# Reading an antibody interface on an At2g29880-like C-terminal domain

Target, an At2g29880-like C-terminal domain-containing protein from Brassiceae (the sequence may be one domain of it): MIGVSTNFMNLMQQREERHQKEAEEREAEKRKNNVWDAIKEIPDLEQDICYDAVTEIHALKMKDVFLRMTVEERLGWIRRNV

Starting binder, an antibody Fv made of VH and VL: VH: EVQLVQSGPELKKPGASVKVSCKASGYTDIDTAVNWVRQAPGQGLEWMGWILIIVAYPTYADDFKGRFVFSLDTSVSTAYLQISSLKAEDTAVYYCERSEEKSNWGQGTLVTVSS VL: DIQVTQSPSSLSASVGDRVTITCITSTDVGLWINWYQQKPGKVPKLLISGASTLQPGVPSRFSGSGSGTDFTLTISSLQPEDVATYYCLQDDELPYTFGQGTKVEIK

Folding the sequences together gives this model.
Amino acid sequence: MIGVSTNFMNLMQQREERHQKEAEEREAEKRKNNVWDAIKEIPDLEQDICYDAVTEIHALKMKDVFLRMTVEERLGWIRRNV
Amino acid sequence: EVQLVQSGPELKKPGASVKVSCKASGYTDIDTAVNWVRQAPGQGLEWMGWILIIVAYPTYADDFKGRFVFSLDTSVSTAYLQISSLKAEDTAVYYCERSEEKSNWGQGTLVTVSS
Amino acid sequence: DIQVTQSPSSLSASVGDRVTITCITSTDVGLWINWYQQKPGKVPKLLISGASTLQPGVPSRFSGSGSGTDFTLTISSLQPEDVATYYCLQDDELPYTFGQGTKVEIK
Repeated sequence: MIGVSTNFMNLMQQREERHQKEAEEREAEKRKNNVWDAIKEIPDLEQDICYDAVTEIHALKMKDVFLRMTVEERLGWIRRNV
Repeated sequence: EVQLVQSGPELKKPGASVKVSCKASGYTDIDTAVNWVRQAPGQGLEWMGWILIIVAYPTYADDFKGRFVFSLDTSVSTAYLQISSLKAEDTAVYYCERSEEKSNWGQGTLVTVSS
Repeated sequence: DIQVTQSPSSLSASVGDRVTITCITSTDVGLWINWYQQKPGKVPKLLISGASTLQPGVPSRFSGSGSGTDFTLTISSLQPEDVATYYCLQDDELPYTFGQGTKVEIK
């Protein structure tokens, strides 16, 4: 929904993040780093689990954290939260 | 920054269907959702649900499971809300909204359902 | 579903007054409350995300506070252009839910 990762802890990082986001020229697609592709890197997940995972990751505002995980960490997270 | 332009107002009879469009222009991030929000005349805002753009996968609030269908046509950067079997109580303004770096709202589409 | 209750439903205040609007949720939503302003005839506009994060371009007289179940939007010095209906939204858990709104007018 509207809310992004927005706790008080993230405010300290805000100014660096602003400069970097602008410089990225919105070419984030060039890096092609998105939650769905990250989920699909996990072998042998059922399709319904993949849809539930992508939905829950967005709802919990976990995109950036999930993308920084390893494949093993991602599978573990999905098992505990999806 | 994304800008959202919605289709124009609709006047419909009960039992008909309507399809509201929400076209995005400018820079867009595909790793996000299009939200749909309803506002009946003189009433508050009501979250209807969303559709995740990259997989075109919808989630609906309970009151909107059934006659309300969200869809996407990514070739023209457009989200759709379709309402079937229209009822008088569907009369409302329907907004689309996307949150990328900031919250961006369409201008709203008035759907009027009247005998 | 998480119920979200705003109070008051409406208020009337003078220019320069401090205005406080509250939002109470039926379960603990952490910091996951957003505040929107909808001026008459206009689309909603996000003012505050994550309970207290002021959005770019929003005047500093707006502030938000709270956590858990009790949240407050404060306008430190009401201005004529602040006439609007204000909504809180919880986005902690699907389905997301709006409060019923608080209509703010100038006396």

The site lies mostly on helices. Target residues E27, R31, V35, W36, Y51, V54, T55, H58, A59, L60 and K63 are helical, while N33, N34 and K61 sit in loops. It is a mixed surface: W36, Y51, V54, A59 and L60 offer apolar or aromatic patches, and K61 and K63 bring positive charge.

Binder residues carry the prefix H: (heavy chain) or L: (light chain) and are numbered sequentially along each chain; residues without a prefix belong to the target. In the starting model, H:D31 in CDR-H1 contacts N34, V35, H58 and K63. CDR-H2 lays H:W50, H:L52, H:I54, H:V55 and H:Y57 across the helices, and the light chain covers A59 and K61 with L:W32, L:D91, L:L94 and L:Y96.

Every structure and every outcome below is a model's prediction, not a measurement, and experiments might disagree. Each mutant is built on the running best, the most favorable design so far, and compared with it.

1. Next to the running best, here the starting design, the L:D92→I mutant is predicted to bind the target better. Position 92 is in CDR-L3. The aspartate makes only slight contact with A59, L60 and K61, whereas the isoleucine packs against L60. Elsewhere, L:Y96 gains a hydrogen bond to K61. A likely reason is that an apolar side chain suits leucine better than a charged one does. L:I92 is carried forward.

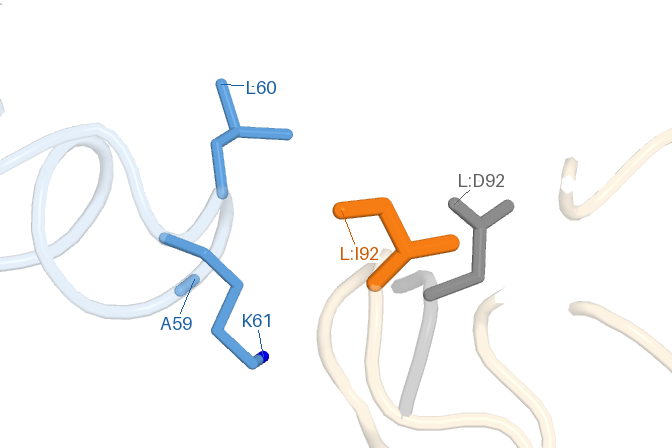
L:D92→I near target residues A59, L60 and K61, with the old side chain in gray, the new one in orange and the target in blue. Each close-up shows one of several predicted models, with close polar atoms joined by dashes; a bond that most other predictions lack is treated as absent in the text.

2. Predicted binding verdict, H:I53→T + H:V55→I: steady. Both positions are in CDR-H2. Residue 53 has no lasting contact with the target before or after, and residue 55 packs on W36 and Y51 either way. The pose shifts: H:I30 reaches R31 and L:D91 forms a salt bridge with K61, but H:L52 loses T55 and L:I92 loses L60. Gains and losses may roughly cancel. Neither change is kept.

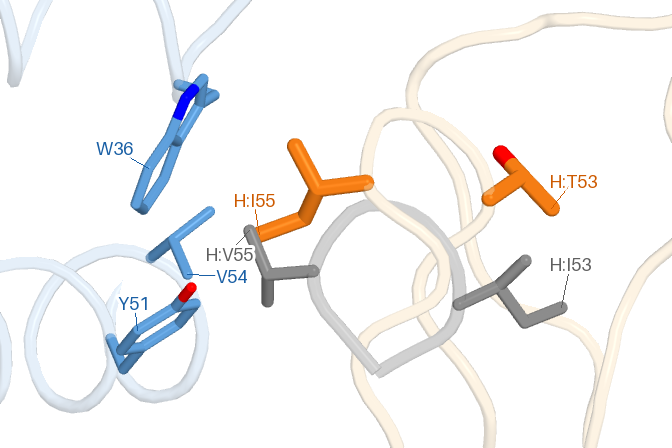
H:V55→I and H:I53→T, with target residues W36, Y51 and V54.

3. Effect on affinity, H:V55→I + L:W32→Y: none expected. The isoleucine again holds W36 and Y51, as valine did. In CDR-L1, the tryptophan packs on K61; the tyrosine does too, and its side chain adds a hydrogen bond to the backbone of L60. Against that, H:L52 again loses T55 and L:I92 loses L60. One inference is that tyrosine, also aromatic, can stand in for tryptophan here. The running best is unchanged.

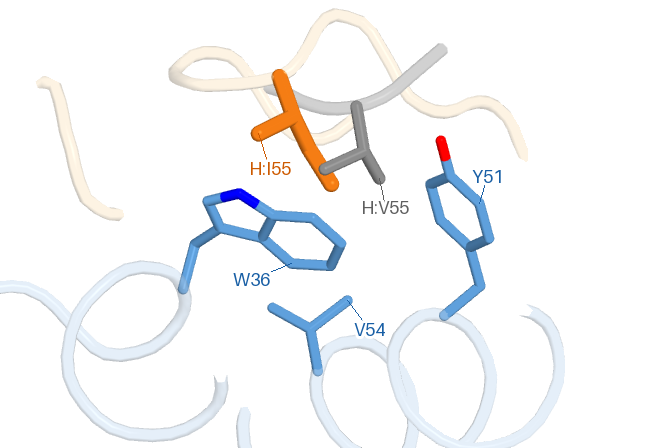
H:V55→I, with target residues W36, Y51 and V54.

4. What H:T32→H + H:I54→V does to predicted binding is weaken it. Residue 32, in CDR-H1, only grazes H58 with either side chain. In CDR-H2, the isoleucine at 54 packs on N34, while the shorter valine packs on W36 instead. The pose moves, and the H:D31 hydrogen bond to H58 and the L:I92 contact with L60 disappear. Valine's smaller size may contribute, but the two changes cannot be separated. Both are dropped.

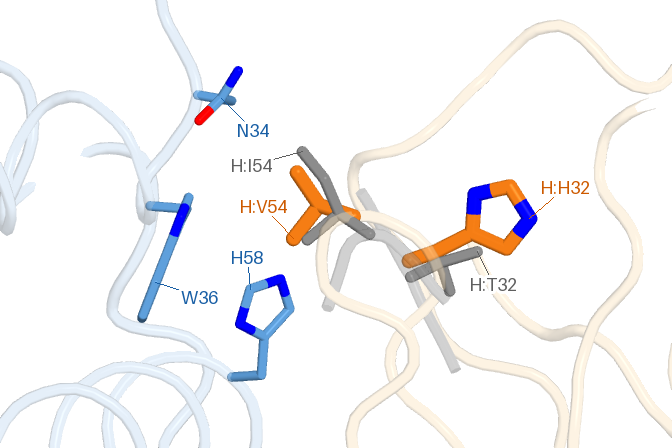
H:I54→V and H:T32→H, with target residues N34, W36 and H58.

5. Following H:D31→T, the model expects the target to be bound much worse than by the running best. The aspartate in CDR-H1 packs on N34, hydrogen-bonds to H58 through its side chain and to K63 through its backbone. The threonine keeps only a backbone hydrogen bond, now to H58, and L:I92 loses L60. As this is a single change, the loss belongs to position 31. Threonine lacks the negative charge that suits a site near K63, which is a plausible reason. Aspartate stays.

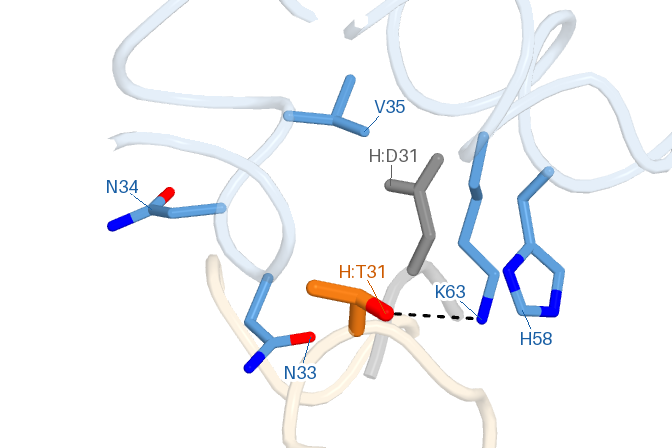
H:D31→T, with target residues N33, N34, V35, H58 and K63.

6. H:W50→F + L:D91→K — predicted call: worse. In CDR-H2, the tryptophan packs on H58 and A59; the phenylalanine packs on T55 and H58, giving up A59. In CDR-L3, residue 91 keeps its backbone hydrogen bond to K61 even as lysine. The pose shifts, and H:D31 trades its hydrogen bonds to H58 and K63 for a salt bridge with K63. Placing a lysine beside K61 sets like charges together, a possible cost, though the tryptophan's loss could matter as much. The running best stands.

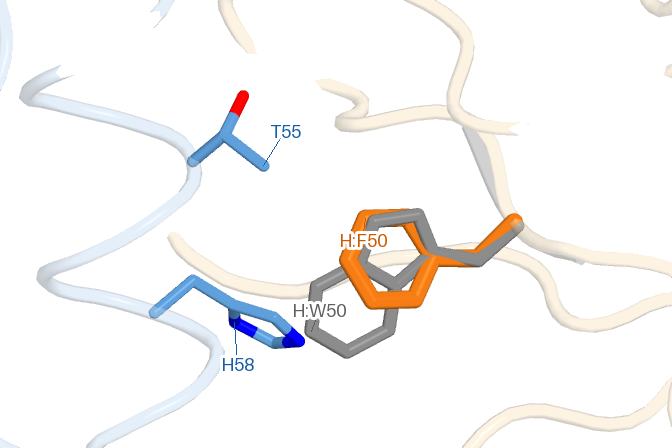
H:W50→F, with target residues T55 and H58 and the old binder laid onto the new pose.

7. Next to the running best, the H:T32→D mutant is predicted to bind the target about equally well. Residue 32 in CDR-H1 still only grazes H58. The pose shifts, however: H:E100 in CDR-H3 forms a salt bridge with K63, while H:D31 loses its hydrogen bond to H58. A plausible reading is that one polar contact replaces another at little net cost. Threonine is retained.

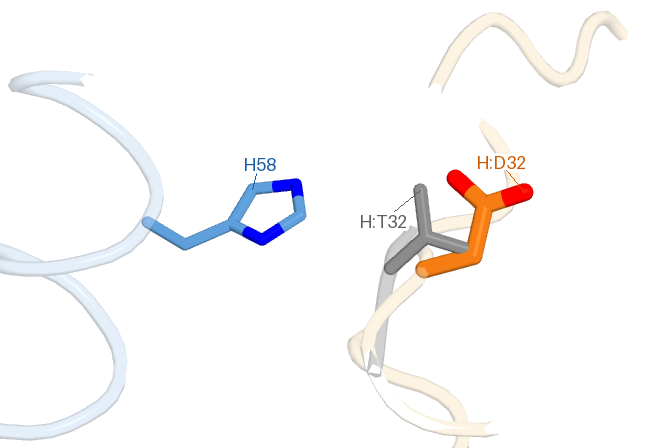
H:T32→D, with target residue H58 and the old binder laid onto the new pose.

8. Predicted binding verdict, L:W32→A + L:Y96→S: worsened. The tryptophan in CDR-L1 packs on K61, and the tyrosine in CDR-L3 hydrogen-bonds to K61 and to the backbone of A59. Neither replacement keeps a steady contact with the target. New contacts appear, H:I30 with R31 and L:D91 in a salt bridge with K61, but they do not rescue the prediction. Alanine and serine are probably too small to replace the aromatic side chains, though the pair cannot show which loss weighs more. Neither change is adopted.

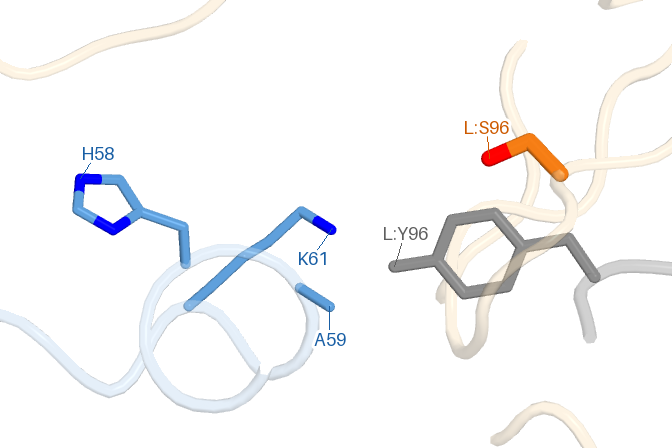
L:Y96→S, with target residues H58, A59 and K61.

9. Effect on affinity, H:D31→S + L:L94→V: strongly detrimental, by prediction. The serine retains the backbone hydrogen bond to K63 and adds one from its side chain, yet it loses the packing on N34 and the hydrogen bond to H58. In CDR-L3, the leucine packs on A59 and the shorter valine hardly reaches it. H:A33 picks up H58 as the pose shifts. Serine, like threonine, is uncharged, which may again be the problem, but the valine could share the blame. The running best is kept.

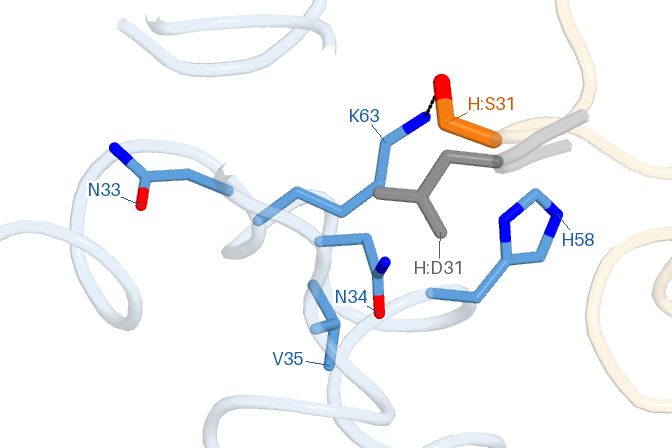
H:D31→S, with target residues N33, N34, V35, H58 and K63.

10. What H:Y57→V + L:D91→E does to predicted binding is weaken it. The contacts do not explain why. In CDR-H2, residue 57 packs on Y51 both as tyrosine and as valine. In CDR-L3, residue 91 holds its backbone hydrogen bond to K61 both as aspartate and as glutamate, and the longer glutamate even packs on K61. Nor can the two changes be told apart. Both original residues remain.

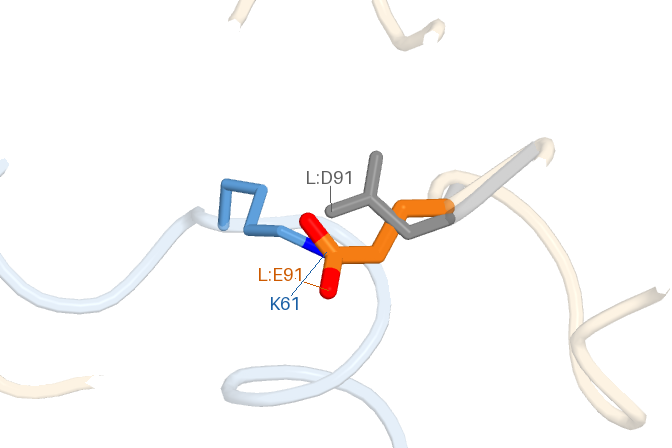
L:D91→E, with target residue K61 and the old binder laid onto the new pose.

11. Following H:D31→W, the target is predicted to be bound much worse than by the running best. The aspartate's contacts with N34, H58 and K63 are the ones at stake. The model does not place the tryptophan reliably, so its new contacts cannot be read. A large, uncharged aromatic is plausibly a poor replacement for a small acid near K63. Aspartate holds its place.

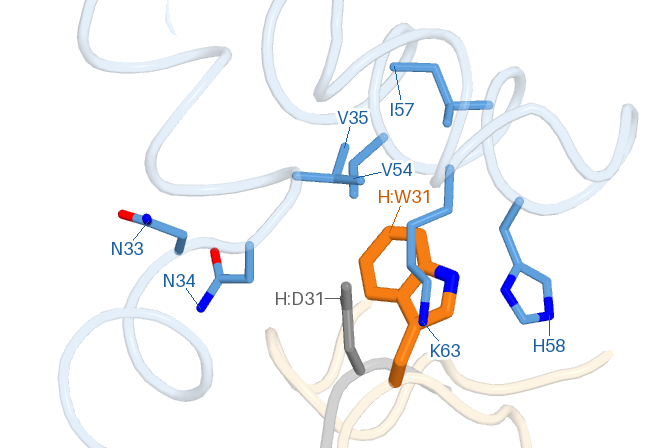
H:D31→W, with target residues N33, N34, V35, V54, I57, H58 and K63.

12. H:I54→L + L:W32→Y — predicted call: better. In CDR-H2, the leucine packs on N34 just as isoleucine did. In CDR-L1, the tyrosine swaps the tryptophan's packing on K61 for a side-chain hydrogen bond to the backbone of L60. The pose shifts, and two salt bridges appear, H:D31 with K63 and L:D91 with K61, while H:L52 loses T55 and L:I92 loses L60. Pairing opposite charges may help, although each bridge has also appeared in a mutant that did not improve. Both changes are carried forward, with the credit unassigned.

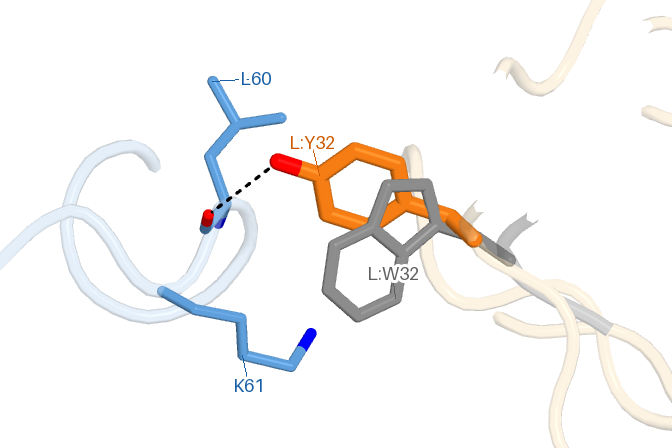
L:W32→Y, with target residues L60 and K61.

13. Next to the running best, the H:L52→F mutant is predicted to bind the target much worse. In CDR-H2, the leucine packs on V54 and H58; the phenylalanine packs on both and adds T55. Elsewhere, H:D31 loses its hydrogen bond to H58, L:Y32 its hydrogen bond to L60, and L:Y96 its packing on A59. The bulkier ring may disturb its surroundings, an inference that the local contacts alone do not prove. Leucine stays.

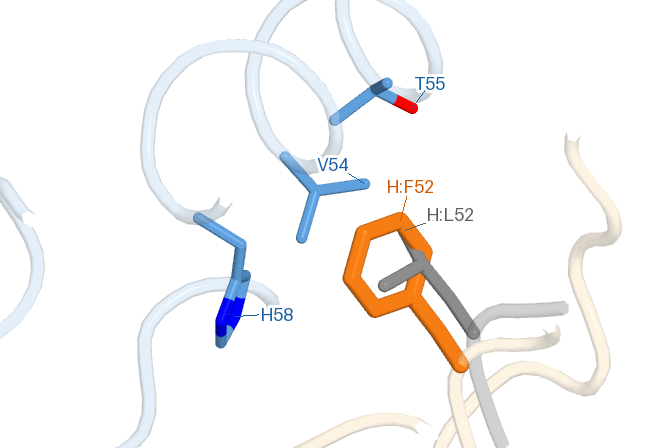
H:L52→F, with target residues V54, T55 and H58.

14. Predicted binding verdict, H:W50→K + H:L54→F: much worsened. Both are in CDR-H2, where the tryptophan packs on H58 and A59 and the leucine on N34. Neither new side chain is placed with confidence, so there are no new contacts to interpret. Exchanging a broad aromatic for a charged lysine is a plausible source of trouble, but the phenylalanine may also contribute. The running best is untouched.

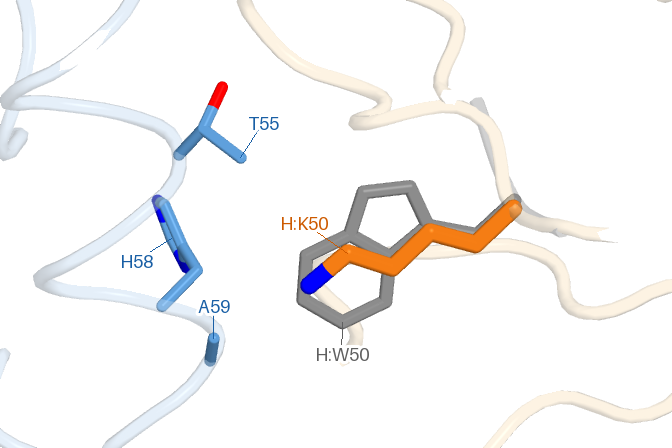
H:W50→K laid onto the earlier design's pose, with target residues T55, H58 and A59.

15. Effect on affinity, H:V55→I + L:E93→P: beneficial, by prediction. In CDR-H2, the valine now packs only on W36, and the isoleucine reaches Y51 as well. Residue 93, in CDR-L3, has no steady contact before or after. L:Y32 packs on K61 but loses its hydrogen bond to L60; L:I92 regains L60, and L:Y96 loses its packing on A59. Isoleucine's extra apolar bulk may help, but the proline's share is unknown. Both changes join the running best.

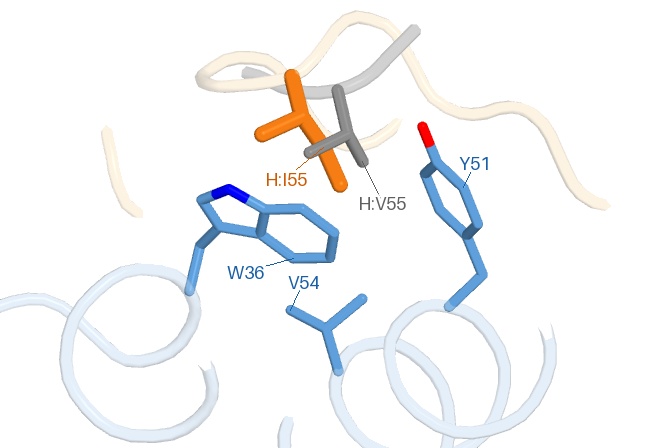
H:V55→I, with target residues W36, Y51 and V54.

16. What H:L52→F, tried again on the updated running best, does to predicted binding is weaken it greatly. The leucine packs on V54 and H58, and the phenylalanine again adds T55. This time no other contact is lost, so the contacts offer no explanation. The larger ring may simply fit poorly, an inference consistent with both attempts. Leucine is kept.

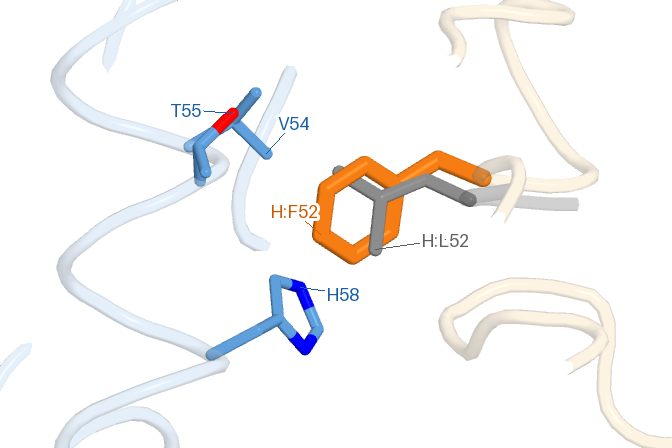
H:L52→F, with target residues V54, T55 and H58.

The overall best is therefore the design from mutant 15, carrying L:D92→I, H:I54→L, L:W32→Y, H:V55→I and L:E93→P. It is predicted to bind far better than the starting design, and its modelled interface is confident. Final binder: VH: EVQLVQSGPELKKPGASVKVSCKASGYTDIDTAVNWVRQAPGQGLEWMGWILILIAYPTYADDFKGRFVFSLDTSVSTAYLQISSLKAEDTAVYYCERSEEKSNWGQGTLVTVSS VL: DIQVTQSPSSLSASVGDRVTITCITSTDVGLYINWYQQKPGKVPKLLISGASTLQPGVPSRFSGSGSGTDFTLTISSLQPEDVATYYCLQDIPLPYTFGQGTKVEIK

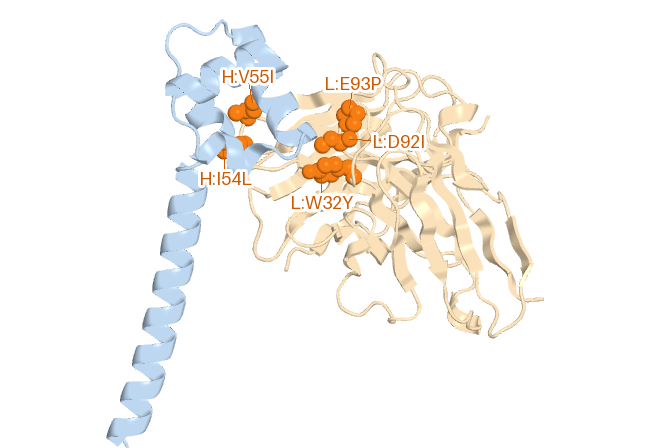
The whole final complex, with the target in pale blue, the binder in pale orange and the side chains that differ from the start as orange spheres.

What does this target want from a binder? Above all, the predictions favor an aspartate at H:31. In the final model it contacts N34, V35, H58 and K63, and threonine and tryptophan, each tried alone, are both much worse; serine, tried with a second change, agrees.

Across the helices, CDR-H2 should offer fitted apolar surface. The predictions favor leucine at H:52 and speak against phenylalanine there, even though it touches more of the target. They are compatible with leucine at H:54 and isoleucine at H:55, facing N34 and the W36–Y51 patch, but those changes came with partners. Tryptophan at H:50 and tyrosine at H:57 are best left alone, with the same caution.

On the light chain, an apolar residue at L:92 is favored beside L60, supported by a single change. An aromatic at L:32 and the tyrosine at L:96 look useful around A59 and K61, and aspartate at L:91 and leucine at L:94 are the safer choices, though no mutant isolates any of these four.

Finally, avoid judging a design by counting contacts. Here, added packing accompanies a much worse prediction, and a new salt bridge does not guarantee a better one.